# Reshaping an antibody interface with ARHGAP6

An arginine in a loop, with helices nearby, was the landmark of this site on human Rho GTPase-activating protein 6 (ARHGAP6). The binder was an antibody Fv, made of paired heavy-chain and light-chain variable domains. All structures and binding outcomes here came from a prediction model, not from measurement.

Target sequence: LSLNPIYRQVPRLVDSCCQHLEKHGLQTVGIFRVGSSKKRVRQLREEFDRGIDVSLEEEHSVHDVAALLKEFLRDMPDPLLTRELYTAFINTLLLEPEEQLGTLQLLIYLLPPCNCDTLHRLLQFLSIVARHADDNISKDGQEVTGNKMTSLNLATIFGPNLLHKQKSSDKEFSVQSSARAEESTAIIAVVQKMIENYEALF

Starting design: VH: EVQLVQSGAEVKKPGESLKISCKGSGYSFTNYWIGWVRQMPGKGLEWMGIIYPGDSYTRYSPSFQGQVTISADKSISTAYLQWSSLKASDTAMYYCARTPYDEYSSYWFDYWGQGTLVTVSS VL: QSVLTQPPSVSGAPGQRVTISCTGSSSNIGAGYDVHWYQQLPGTAPKLLIYGNSNRPSGVPDRFSGSKSGTSASLAITGLQSEDEADYYCQSYDDSLSAYVFGGGTKLTVL

A model of the two together, with the target as the first chain:
């Protein structure tokens, strides 16, 4: 309803998934890493793709919604952080630690406005998930189980979906494994830093 | 060639600790899950838990939560299954098995280790 | 109390067709989760036989086939051979347990 400038150009699917998971999924152990129903996720995706007013309700499994969000980001024609800026994002790790955050801010500013808004919404959500990773005591003194998904865990899942050179071929066994592993490590580190420093980047 | 090579058979007494290993080769170790599966003598297969060595994220079957520790050392491409205090009922064959990452579905175990026989008797 | 129910044993003569059932529920196979099958020859580790309900890995003969319908799955073996004598396990995922689950296993005897 109300237009928040920060979320103005966020795809409906992304915002809906983030809202649902913020409401129902923050205390779910292993969110984003528990099996989902491919059948139910495909059905939800088709409803969003057809422009139906999809209302994600309490009966929708948080694991299905989590898988839907991951699928959307993976299947974008250009990754959220863009192929154009891939090398620039990765090379921020070569800078001194105190320069890395400022450089990430500049790179985010260079993204297309829709990508920047979507990244802002996503990182806000992921930072919230990470803050609920550990067990906690509520204001009423009740034990609250954490979701066990750290910034590193989330970056491991989302990093390759947000930043990659091109979609992988189906011939993964014939590819040079060490080169791919180093690429994944760098991507994960960049995204982890973004999640951990969300407030400073925006 | 993808291989999972497990440590050798163990004969232990109740109350002793044990750590068995599973070394992966021929693939990117940090990009695949490693699961542990128990097979008690004359019985079927039981999923114990799974680890993603890339970030050490670990899940346990409810039946095994608190009973074992699953870990990995990605620098040597090795996953571990560990007991702090063995019981006679831990006597079984233990397999490690690899599964690809998939956002949607139940994972299948495409390559299996040869198994580690653990015998616990007094 | 296996979540996925398999017959404890089946038998057939050489050249015949046998089927092995795997019965689940709405929290696993019925929720849309795939069924995988493993063959365990005597004294050996399990080997992937069928994945994703009906796909055969390289090296598995086409006389092995899988199918899934509703809350159940089936492994069919045609042209039964003596080397098919083994234990067979189905596997899926269960929402309510948040766990991977194996069937109890089926011993196939070739008469």
């Amino acid at each position: 309803l109300s237009l928040n400038p920060i979320y103005r150009q966020v795809p409906r699917l992304v915002d809906s998934c983030c809202q649902h998971l913020e409401k129902h999924g923050l205390q779910t152990v292993g969110i984003f890493r528990v099996g989902s129903s491919k059948k139910r996720v495909r059905q939800l995706r088709e409803e969003f793709d057809r422009g139906i007013d999809v209302s994600l309700e309490e009966e929708h499994s948080v694991h299905d919604v989590a898988a839907l969000l991951k699928e959307f980001l993976r299947d974008m024609p250009d990754p959220l952080l863009t192929r154009e800026l891939y090398t620039a994002f990765i090379n921020t790790l070569l800078l001194e630690p105190e320069e890395q955050l400022g450089t990430l801010q500049l790179l985010i500013y260079l993204l297309p406005p829709c990508n920047c808004d979507t990244l802002h919404r996503l990182l806000q959500f992921l930072s919230i998930v990470a803050r609920h990773a550990d067990d906690n005591i509520s204001k009423d003194g009740q034990e609250v189980t954490g979701n066990k998904m750290t910034s590193l865990n989330l970056a491991t899942i989302f990093g390759p979906n947000l930043l990659h050179k091109q979609k992988s071929s189906d011939k993964e066994f014939s590819v040079q494994s060490s080169a791919r592993a180093e690429e994944s490590t760098a991507i994960i580190a960049v995204v982890q830093k973004m999640i951990e420093n969300y407030e400073a980047l925006f | 060639e993808v291989q999972l090579v497990q440590s050798g058979a163990e004969v232990k007494k109740p109350g002793e600790s044990l750590k068995i290993s599973c070394k992966g080769s021929g693939y990117s170790f940090t990009n695949y899950w490693i699961g542990w599966v128990r097979q008690m003598p004359g019985k079927g297969l039981e999923w114990m838990g799974i680890i993603y060595p890339g970030d050490s994220y670990t899940r346990y079957s409810p039946s095994f939560q608190g009973q074992v520790t699953i870990s990995a050392d990605k620098s040597i491409s090795t996953a571990y299954l560990q007991w702090s205090s063995l019981k006679a009922s831990d006597t079984a064959m233990y397999y490690c098995a690899r599964t690809p990452y998939d956002e949607y579905s139940s994972y299948w175990f495409d390559y299996w280790g040869q198994g580690t026989l653990v015998t616990v008797s007094s | 109390q296996s979540v996925l129910t398999q017959p404890p044993s089946v038998s057939g003569a050489p050249g015949q067709r046998v089927t092995i059932s795997c019965t689940g529920s709405s929290s696993n196979i019925g929720a849309g989760y795939d069924v995988h099958w493993y063959q365990q020859l005597p004294g050996t580790a399990p080997k992937l036989l069928i994945y994703g309900n009906s796909n055969r890995p390289s090296g598995v003969p086409d006389r092995f086939s899988g199918s899934k319908s509703g809350t159940s799955a089936s492994l069919a073996i045609t042209g039964l051979q003596s080397e098919d004598e083994a234990d067979y396990y189905c596997q899926s995922y269960d929402d309510s347990l948040s766990a991977y689950v194996f069937g109890g296993g089926t011993k196939l005897t070739v008469l």

Residues were numbered sequentially along each chain, not by an antibody convention. The arginine, target Arg33, lay against heavy-chain Trp33 and Tyr57 and formed a salt bridge with heavy-chain Asp55. From the third heavy-chain binding loop, Glu103 paired with target Arg74, while Tyr104 sat among target Lys38, Val41 and Glu71. The light chain met target Val34, Gly35 and Arg40.

Each trial made replacements in the best design so far, called the template.

## Trial 1: serine in place of heavy-chain Pro100, aspartate in place of light-chain Gly52

Neither the proline, in the third heavy-chain loop, nor the glycine, in the second light-chain loop, had a steady target contact. The variant scored level with the template, which was kept. The new residues also made no lasting contact, so their polar groups apparently found nothing useful to do.

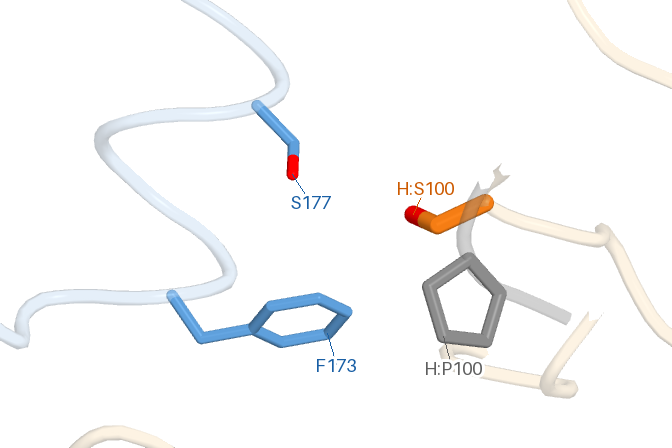
Serine (orange) in place of heavy-chain Pro100 (gray), with target Phe173 and Ser177 (blue). Each close-up shows one of several predicted models, with close polar atoms joined by dashes; a bond that most other predictions lack is treated as absent in the text.

## Trial 2: tyrosine in place of heavy-chain Asn31

Asn31, in the first heavy-chain loop, had no regular partner on the target. The prediction hardly moved, and the template stayed. The tyrosine only grazed target Ala181, while heavy-chain Tyr104 lost a backbone hydrogen bond to target Ser36. The ring probably buried too little surface to matter.

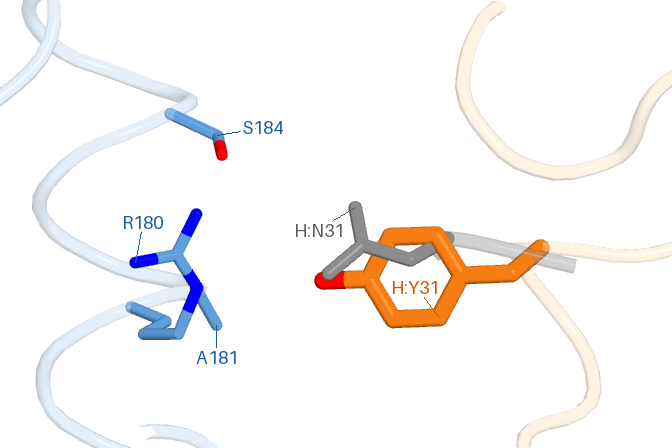
Tyrosine in place of heavy-chain Asn31, with target Arg180, Ala181 and Ser184.

## Trial 3: alanine and isoleucine in place of heavy-chain Trp108 and Tyr111, serine in place of light-chain Asp95

All three original residues lay in their chains' third loops, without steady target contacts. There was no appreciable predicted gain or loss, and the template was retained. The replacements did not engage the target either, which may explain why losing two large rings was tolerated.

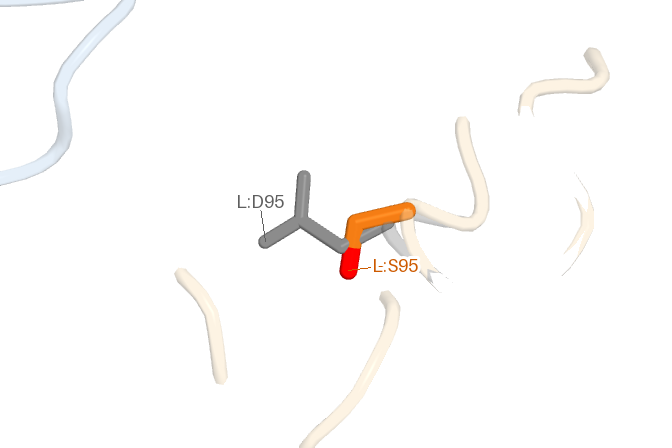
Serine in place of light-chain Asp95, with the old binder laid onto the new pose and no target residue near enough to draw.

## Trial 4: tryptophan in place of heavy-chain Tyr104, serine in place of light-chain Asp95

Besides its packing, Tyr104 had hydrogen-bonded to target Glu71 and Arg74 and, through its backbone, to Ser36. Asp95 had no steady contact. The pair gave a slight predicted gain and became the template.

Tryptophan kept the packing and the backbone-to-backbone bond with target Ser36 but gave up the other hydrogen bonds; Ser95 found no partner. A broader ring may have compensated for the missing hydroxyl, although neither replacement was tested alone.

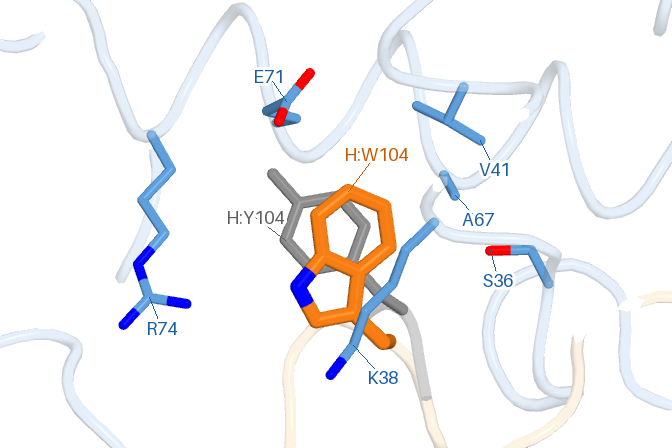
Tryptophan in place of heavy-chain Tyr104, with target Ser36, Lys38, Val41, Glu71 and Arg74.

## Trial 5: tyrosines in place of heavy-chain Trp104 and Trp108, aspartate in place of light-chain Ser95

Of the outgoing residues, only Trp104 had engaged the target, at Ser36, Lys38, Val41 and Glu71. This variant scored below the template and was dropped.

Tyr104 regained hydrogen bonds to target Glu71 and Arg74 but lacked the backbone bond to Ser36. Asp95 formed a salt bridge with target Arg40, and Tyr108 made no steady contact. The missing backbone bond, or a change in loop support at position 108, may have outweighed the new polar contacts.

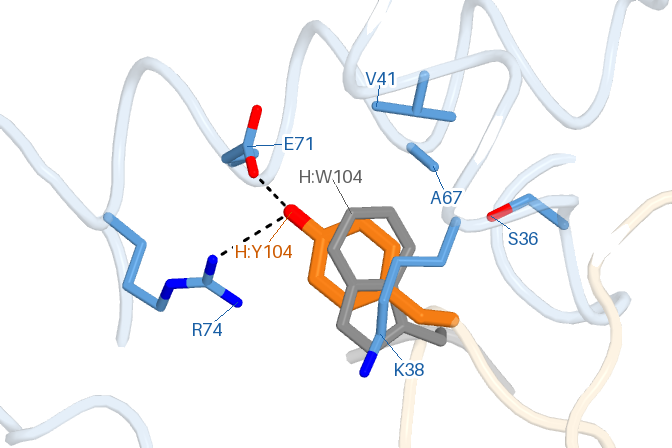
Tyrosine in place of heavy-chain Trp104, with target Ser36, Lys38, Val41, Glu71 and Arg74.

## Trial 6: lysine in place of heavy-chain Trp33, leucine in place of light-chain Ala31

In the first loops of the two chains, Trp33 had rested against target Arg33 and the Ala31 backbone had bonded to target Arg40. A large predicted loss followed, leaving the template unchanged.

The complex was too uncertain for new contacts to be assigned. Exchanging an aromatic face for a positive charge beside an arginine was a plausible cause, but the bulkier leucine could also have contributed.

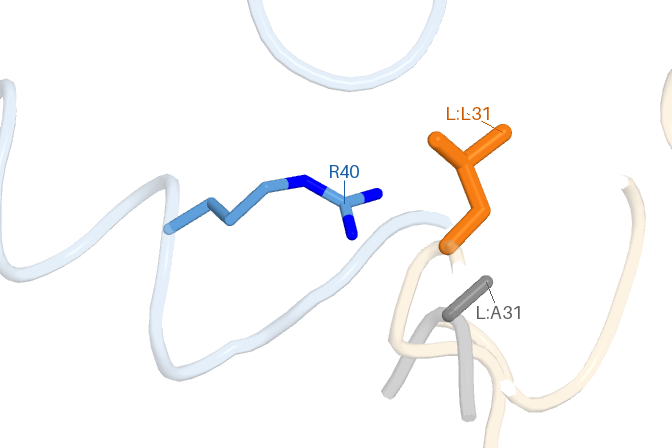
Leucine in place of light-chain Ala31, with target Arg40.

## Trial 7: tryptophan in place of heavy-chain Ile50, tyrosine in place of heavy-chain Trp104

Ile50, in the second heavy-chain loop, had no steady contact; Trp104 had bonded to target Ser36 and lain against Lys38, Val41 and Glu71. The result scored above the template and replaced it.

Tyr104 now combined backbone bonds to target Ser36 with a hydrogen bond to Glu71, and the heavy-chain Glu103 backbone gained a bond to target Lys70. Trp50 had no lasting target contact, so any contribution was probably indirect, perhaps through the seating of the third loop.

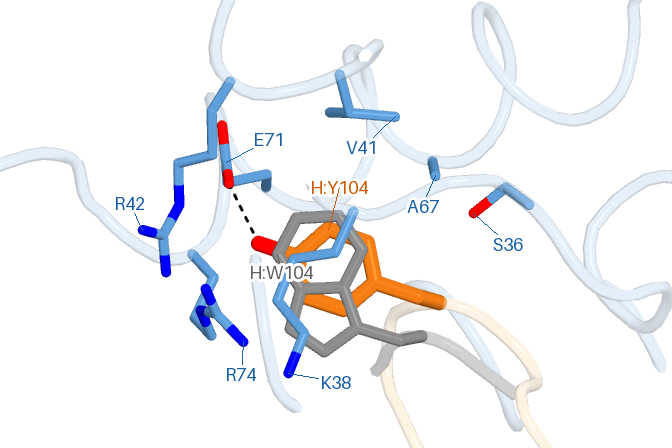
Tyrosine in place of heavy-chain Trp104, with target Ser36, Lys38, Val41, Arg42 and Glu71.

## Trial 8: isoleucine in place of heavy-chain Trp50, asparagine in place of heavy-chain Ser106

Trp50 had no target partner, and Ser106, in the third loop, had merely brushed target Gly35. A slight predicted gain carried both replacements forward.

Ile50 made no steady contact, while Asn106 hydrogen-bonded to the backbone of target Ser36. Its longer polar side chain may have supplied useful reach, and tryptophan at position 50 appeared dispensable in this setting.

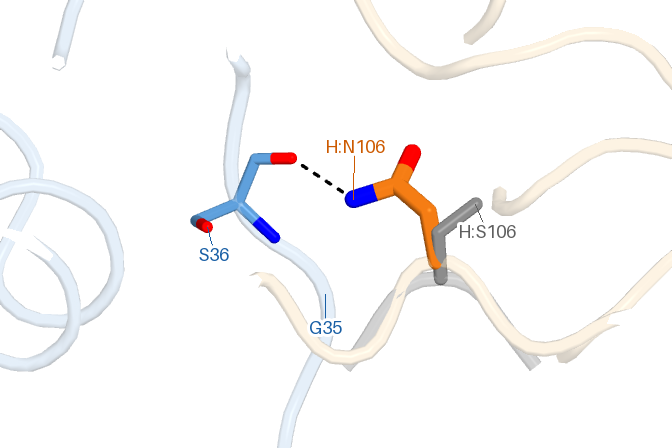
Asparagine in place of heavy-chain Ser106, with target Gly35 and Ser36.

## Trial 9: aspartate in place of heavy-chain Asn31, serine in place of heavy-chain Asp55

Asn31 had only skimmed target Arg180. Asp55 had paired with target Arg33, hydrogen-bonded to Asn153 and nestled against Leu152, Asn153 and Thr156. The variant scored far below the template and was discarded.

No reliable arrangement of the complex emerged. Losing the aspartate's charge and reach beside the arginine seemed the likelier explanation, though the new charge at position 31 could not be excluded.

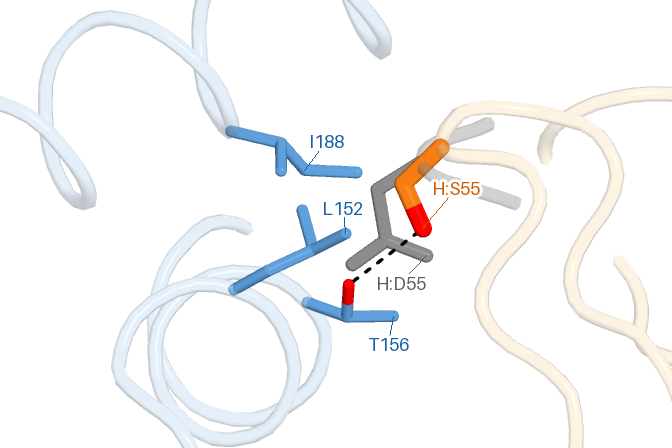
Serine in place of heavy-chain Asp55, with the old binder laid onto the new pose and target Leu152, Thr156 and Ile188.

## Trial 10: tryptophan in place of heavy-chain Tyr57, serine in place of heavy-chain Asn106

Tyr57, in the second loop, had leaned on target Arg33, Lys148 and Met149, while Asn106 had bonded to target Ser36. Together the replacements brought a predicted gain and a new template.

Trp57 spread across target Gly30, Arg33, Met149 and Asn153 and hydrogen-bonded to the Lys148 backbone; Ser106 had no steady contact. Heavy-chain Arg59 and Tyr107 and light-chain Tyr100 also gained contacts along target Arg33 to Gly35. A closer fit around this target loop may have outweighed the lost asparagine bond.

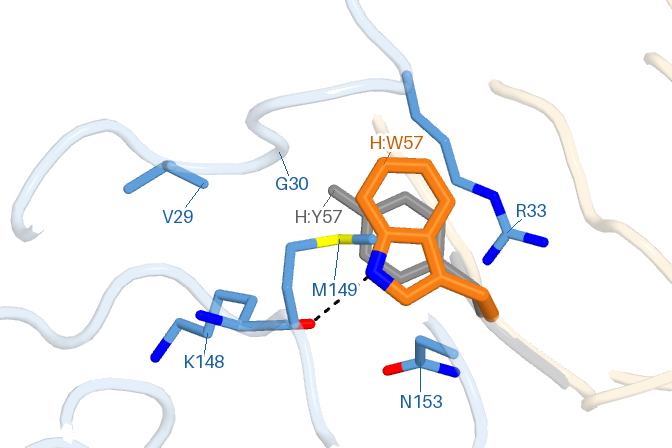
Tryptophan in place of heavy-chain Tyr57, with target Gly30, Arg33, Lys148, Met149 and Asn153.

## Trial 11: tyrosine in place of heavy-chain Trp57, glycine in place of heavy-chain Ser106

Trp57 had covered the patch around target Arg33 and Met149, whereas Ser106 had no partner. The outcome was essentially unchanged, so the template stood.

Tyr57 covered much the same patch and bonded to the target Gly30 backbone; Gly106 made no steady contact. The pose shifted, and heavy-chain Arg59 and Glu103 traded some contacts for others. These exchanges may have roughly cancelled.

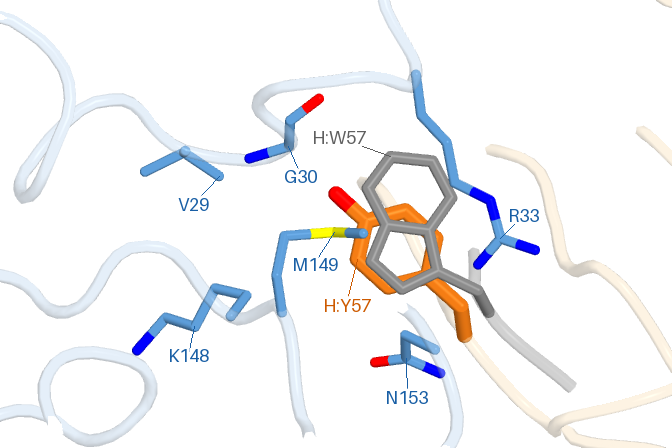
Tyrosine in place of heavy-chain Trp57, with target Gly30, Arg33, Lys148, Met149 and Asn153.

## Trial 12: tyrosines in place of heavy-chain Ile50 and Trp57

Ile50 had no lasting contact, and Trp57 had lain against target Gly30, Arg33, Met149 and Asn153. This pairing produced a predicted loss and was not adopted.

Tyr57 made the same contacts as in the previous trial, while Tyr50 just reached target Arg33. The binder shifted, and heavy-chain Tyr52 left target Thr156 and bonded to Glu183. The comparison suggested that Tyr50 disturbed the second loop, but bulk alone was no explanation, since tryptophan had been tolerated there.

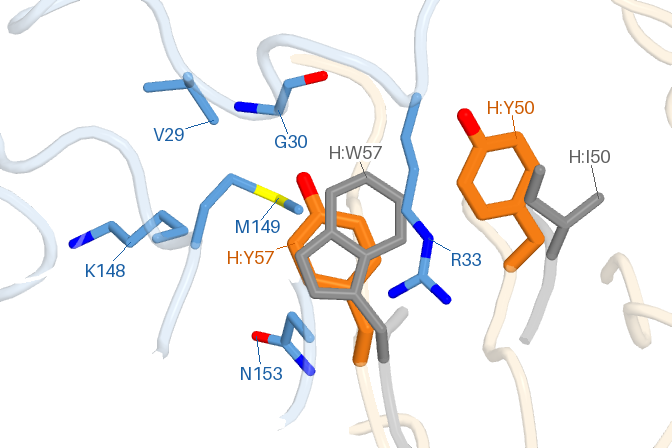
Tyrosines in place of heavy-chain Ile50 and Trp57, with target Gly30, Arg33, Lys148, Met149 and Asn153.

## Trial 13: replacements at heavy-chain Trp57, Pro100 and Ser105 and light-chain Ser95 and Ser98

The heavy chain received tyrosine in place of Trp57, serine in place of Pro100 and glutamate in place of Ser105. The third light-chain loop received aspartate in place of Ser95 and tyrosine in place of Ser98. Only Trp57, around target Arg33, and Ser105, against target Val34, had made steady contacts. The combination scored above the template and succeeded it.

In a shifted pose, Glu105 lay along target Phe32, Arg33 and Val34 and formed a salt bridge with Lys70. Ser100 bonded to target Ser178, and Tyr57 rested on target Arg33, Lys148 and Met149. Light-chain Tyr98 covered target Val34 as light-chain Tyr93 left it. Asp95 grazed target Arg40, which lost its bond to light-chain Ala31. Charge pairing and nonpolar packing both plausibly helped, but no single replacement could be credited.

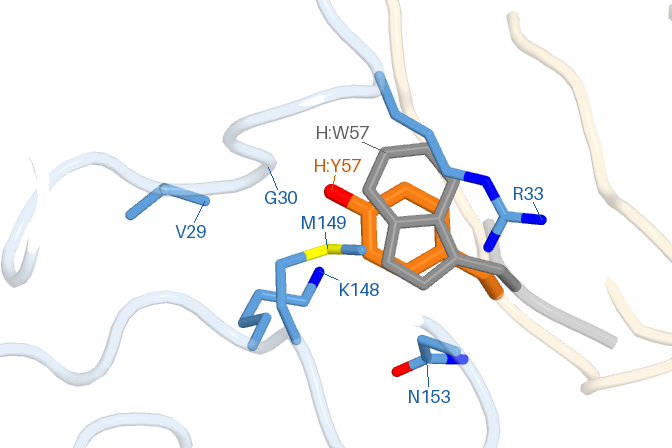
Tyrosine in place of heavy-chain Trp57, with target Gly30, Arg33, Lys148, Met149 and Asn153.

## Trial 14: aspartate in place of heavy-chain Tyr57, methionine in place of heavy-chain Tyr104

Tyr57 had touched target Arg33, Lys148 and Met149, and Tyr104 had engaged target Ser36, Lys38, Val41 and Glu71. The predicted loss was large, and the template was kept.

The binder moved, with Met104 now against target Arg33, away from the tyrosine's former seat. Asp57 formed a salt bridge with the same arginine, while heavy-chain Tyr32 lost hold of target Glu182. An added charge pair apparently could not make up for removing both aromatic rings.

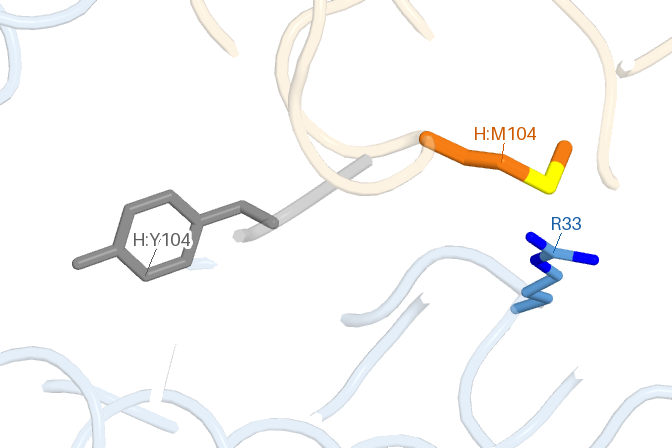
Methionine in place of heavy-chain Tyr104, with the old binder laid onto the new pose and target Arg33.

## Trial 15: serine, isoleucine and histidine in place of heavy-chain Asn31, Glu103 and Ser106

Asn31 had bonded to the backbone of target Ala181 and Glu182. Glu103 had contacted target Lys70 and Ser177 and formed a salt bridge with Arg74; Ser106 had no steady partner. A predicted gain made this variant the template.

Ser31 still lay against target Ala181 and Glu182, without the hydrogen bonds. Ile103 gave up the salt bridge but kept its backbone bonds and its packing against target Lys70 and Arg74, whose long carbon stems can suit a nonpolar neighbor. His106 bonded to the target Ser36 backbone, as asparagine had. That bond and a lower cost of shedding water at position 103 may have helped, though the effects were not separated.

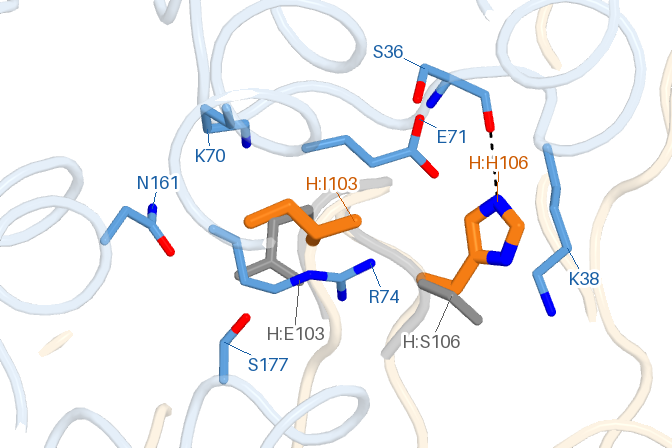
Isoleucine and histidine in place of heavy-chain Glu103 and Ser106, with target Ser36, Lys70, Arg74 and Ser177.

## The final design and what the predictions favored

The design from trial 15 was the best overall, scoring far above the start with a confidently predicted interface. Its lasting replacements were heavy-chain Ser31, Ser100, Ile103, Glu105 and His106, and light-chain Tyr98.

Final design: VH: EVQLVQSGAEVKKPGESLKISCKGSGYSFTSYWIGWVRQMPGKGLEWMGIIYPGDSYTRYSPSFQGQVTISADKSISTAYLQWSSLKASDTAMYYCARTSYDIYEHYWFDYWGQGTLVTVSS VL: QSVLTQPPSVSGAPGQRVTISCTGSSSNIGAGYDVHWYQQLPGTAPKLLIYGNSNRPSGVPDRFSGSKSGTSASLAITGLQSEDEADYYCQSYDDSLYAYVFGGGTKLTVL

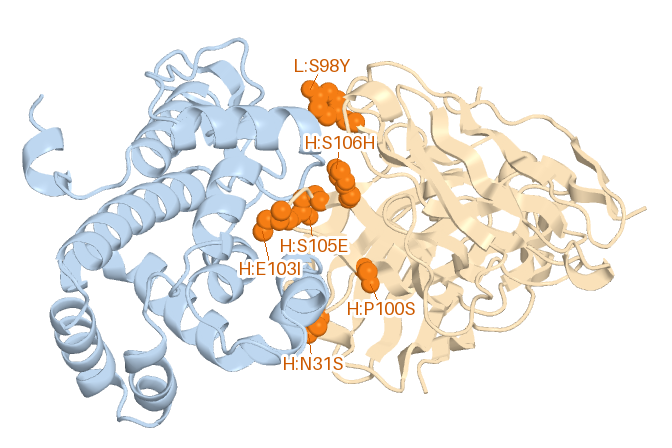
The final complex, with the target pale blue, the binder pale orange and side chains that differed from the start as orange spheres.

The predictions favored surrounding target Arg33 with heavy-chain Trp33, an acidic Asp55 and either tyrosine or tryptophan at position 57. They also favored an aromatic ring at heavy-chain 104, seated against target Lys38 and Val41 with its backbone bonded to Ser36.

On the weaker evidence of combined replacements, they favored a nonpolar side chain at heavy-chain 103, an acid at 105 facing target Lys70, and a polar side chain at 106 long enough to reach target Ser36. Small polar residues at heavy-chain 31 and 100 and an aromatic ring at light-chain 98, over target Val34, fitted the same design.

The predictions gave little reward for replacements that stayed clear of the target, and an extra salt bridge did not guarantee a gain. Above all, they argued against combinations that put a positive charge beside target Arg33, removed its aspartate partner or stripped the aromatic rings from heavy-chain 57 and 104.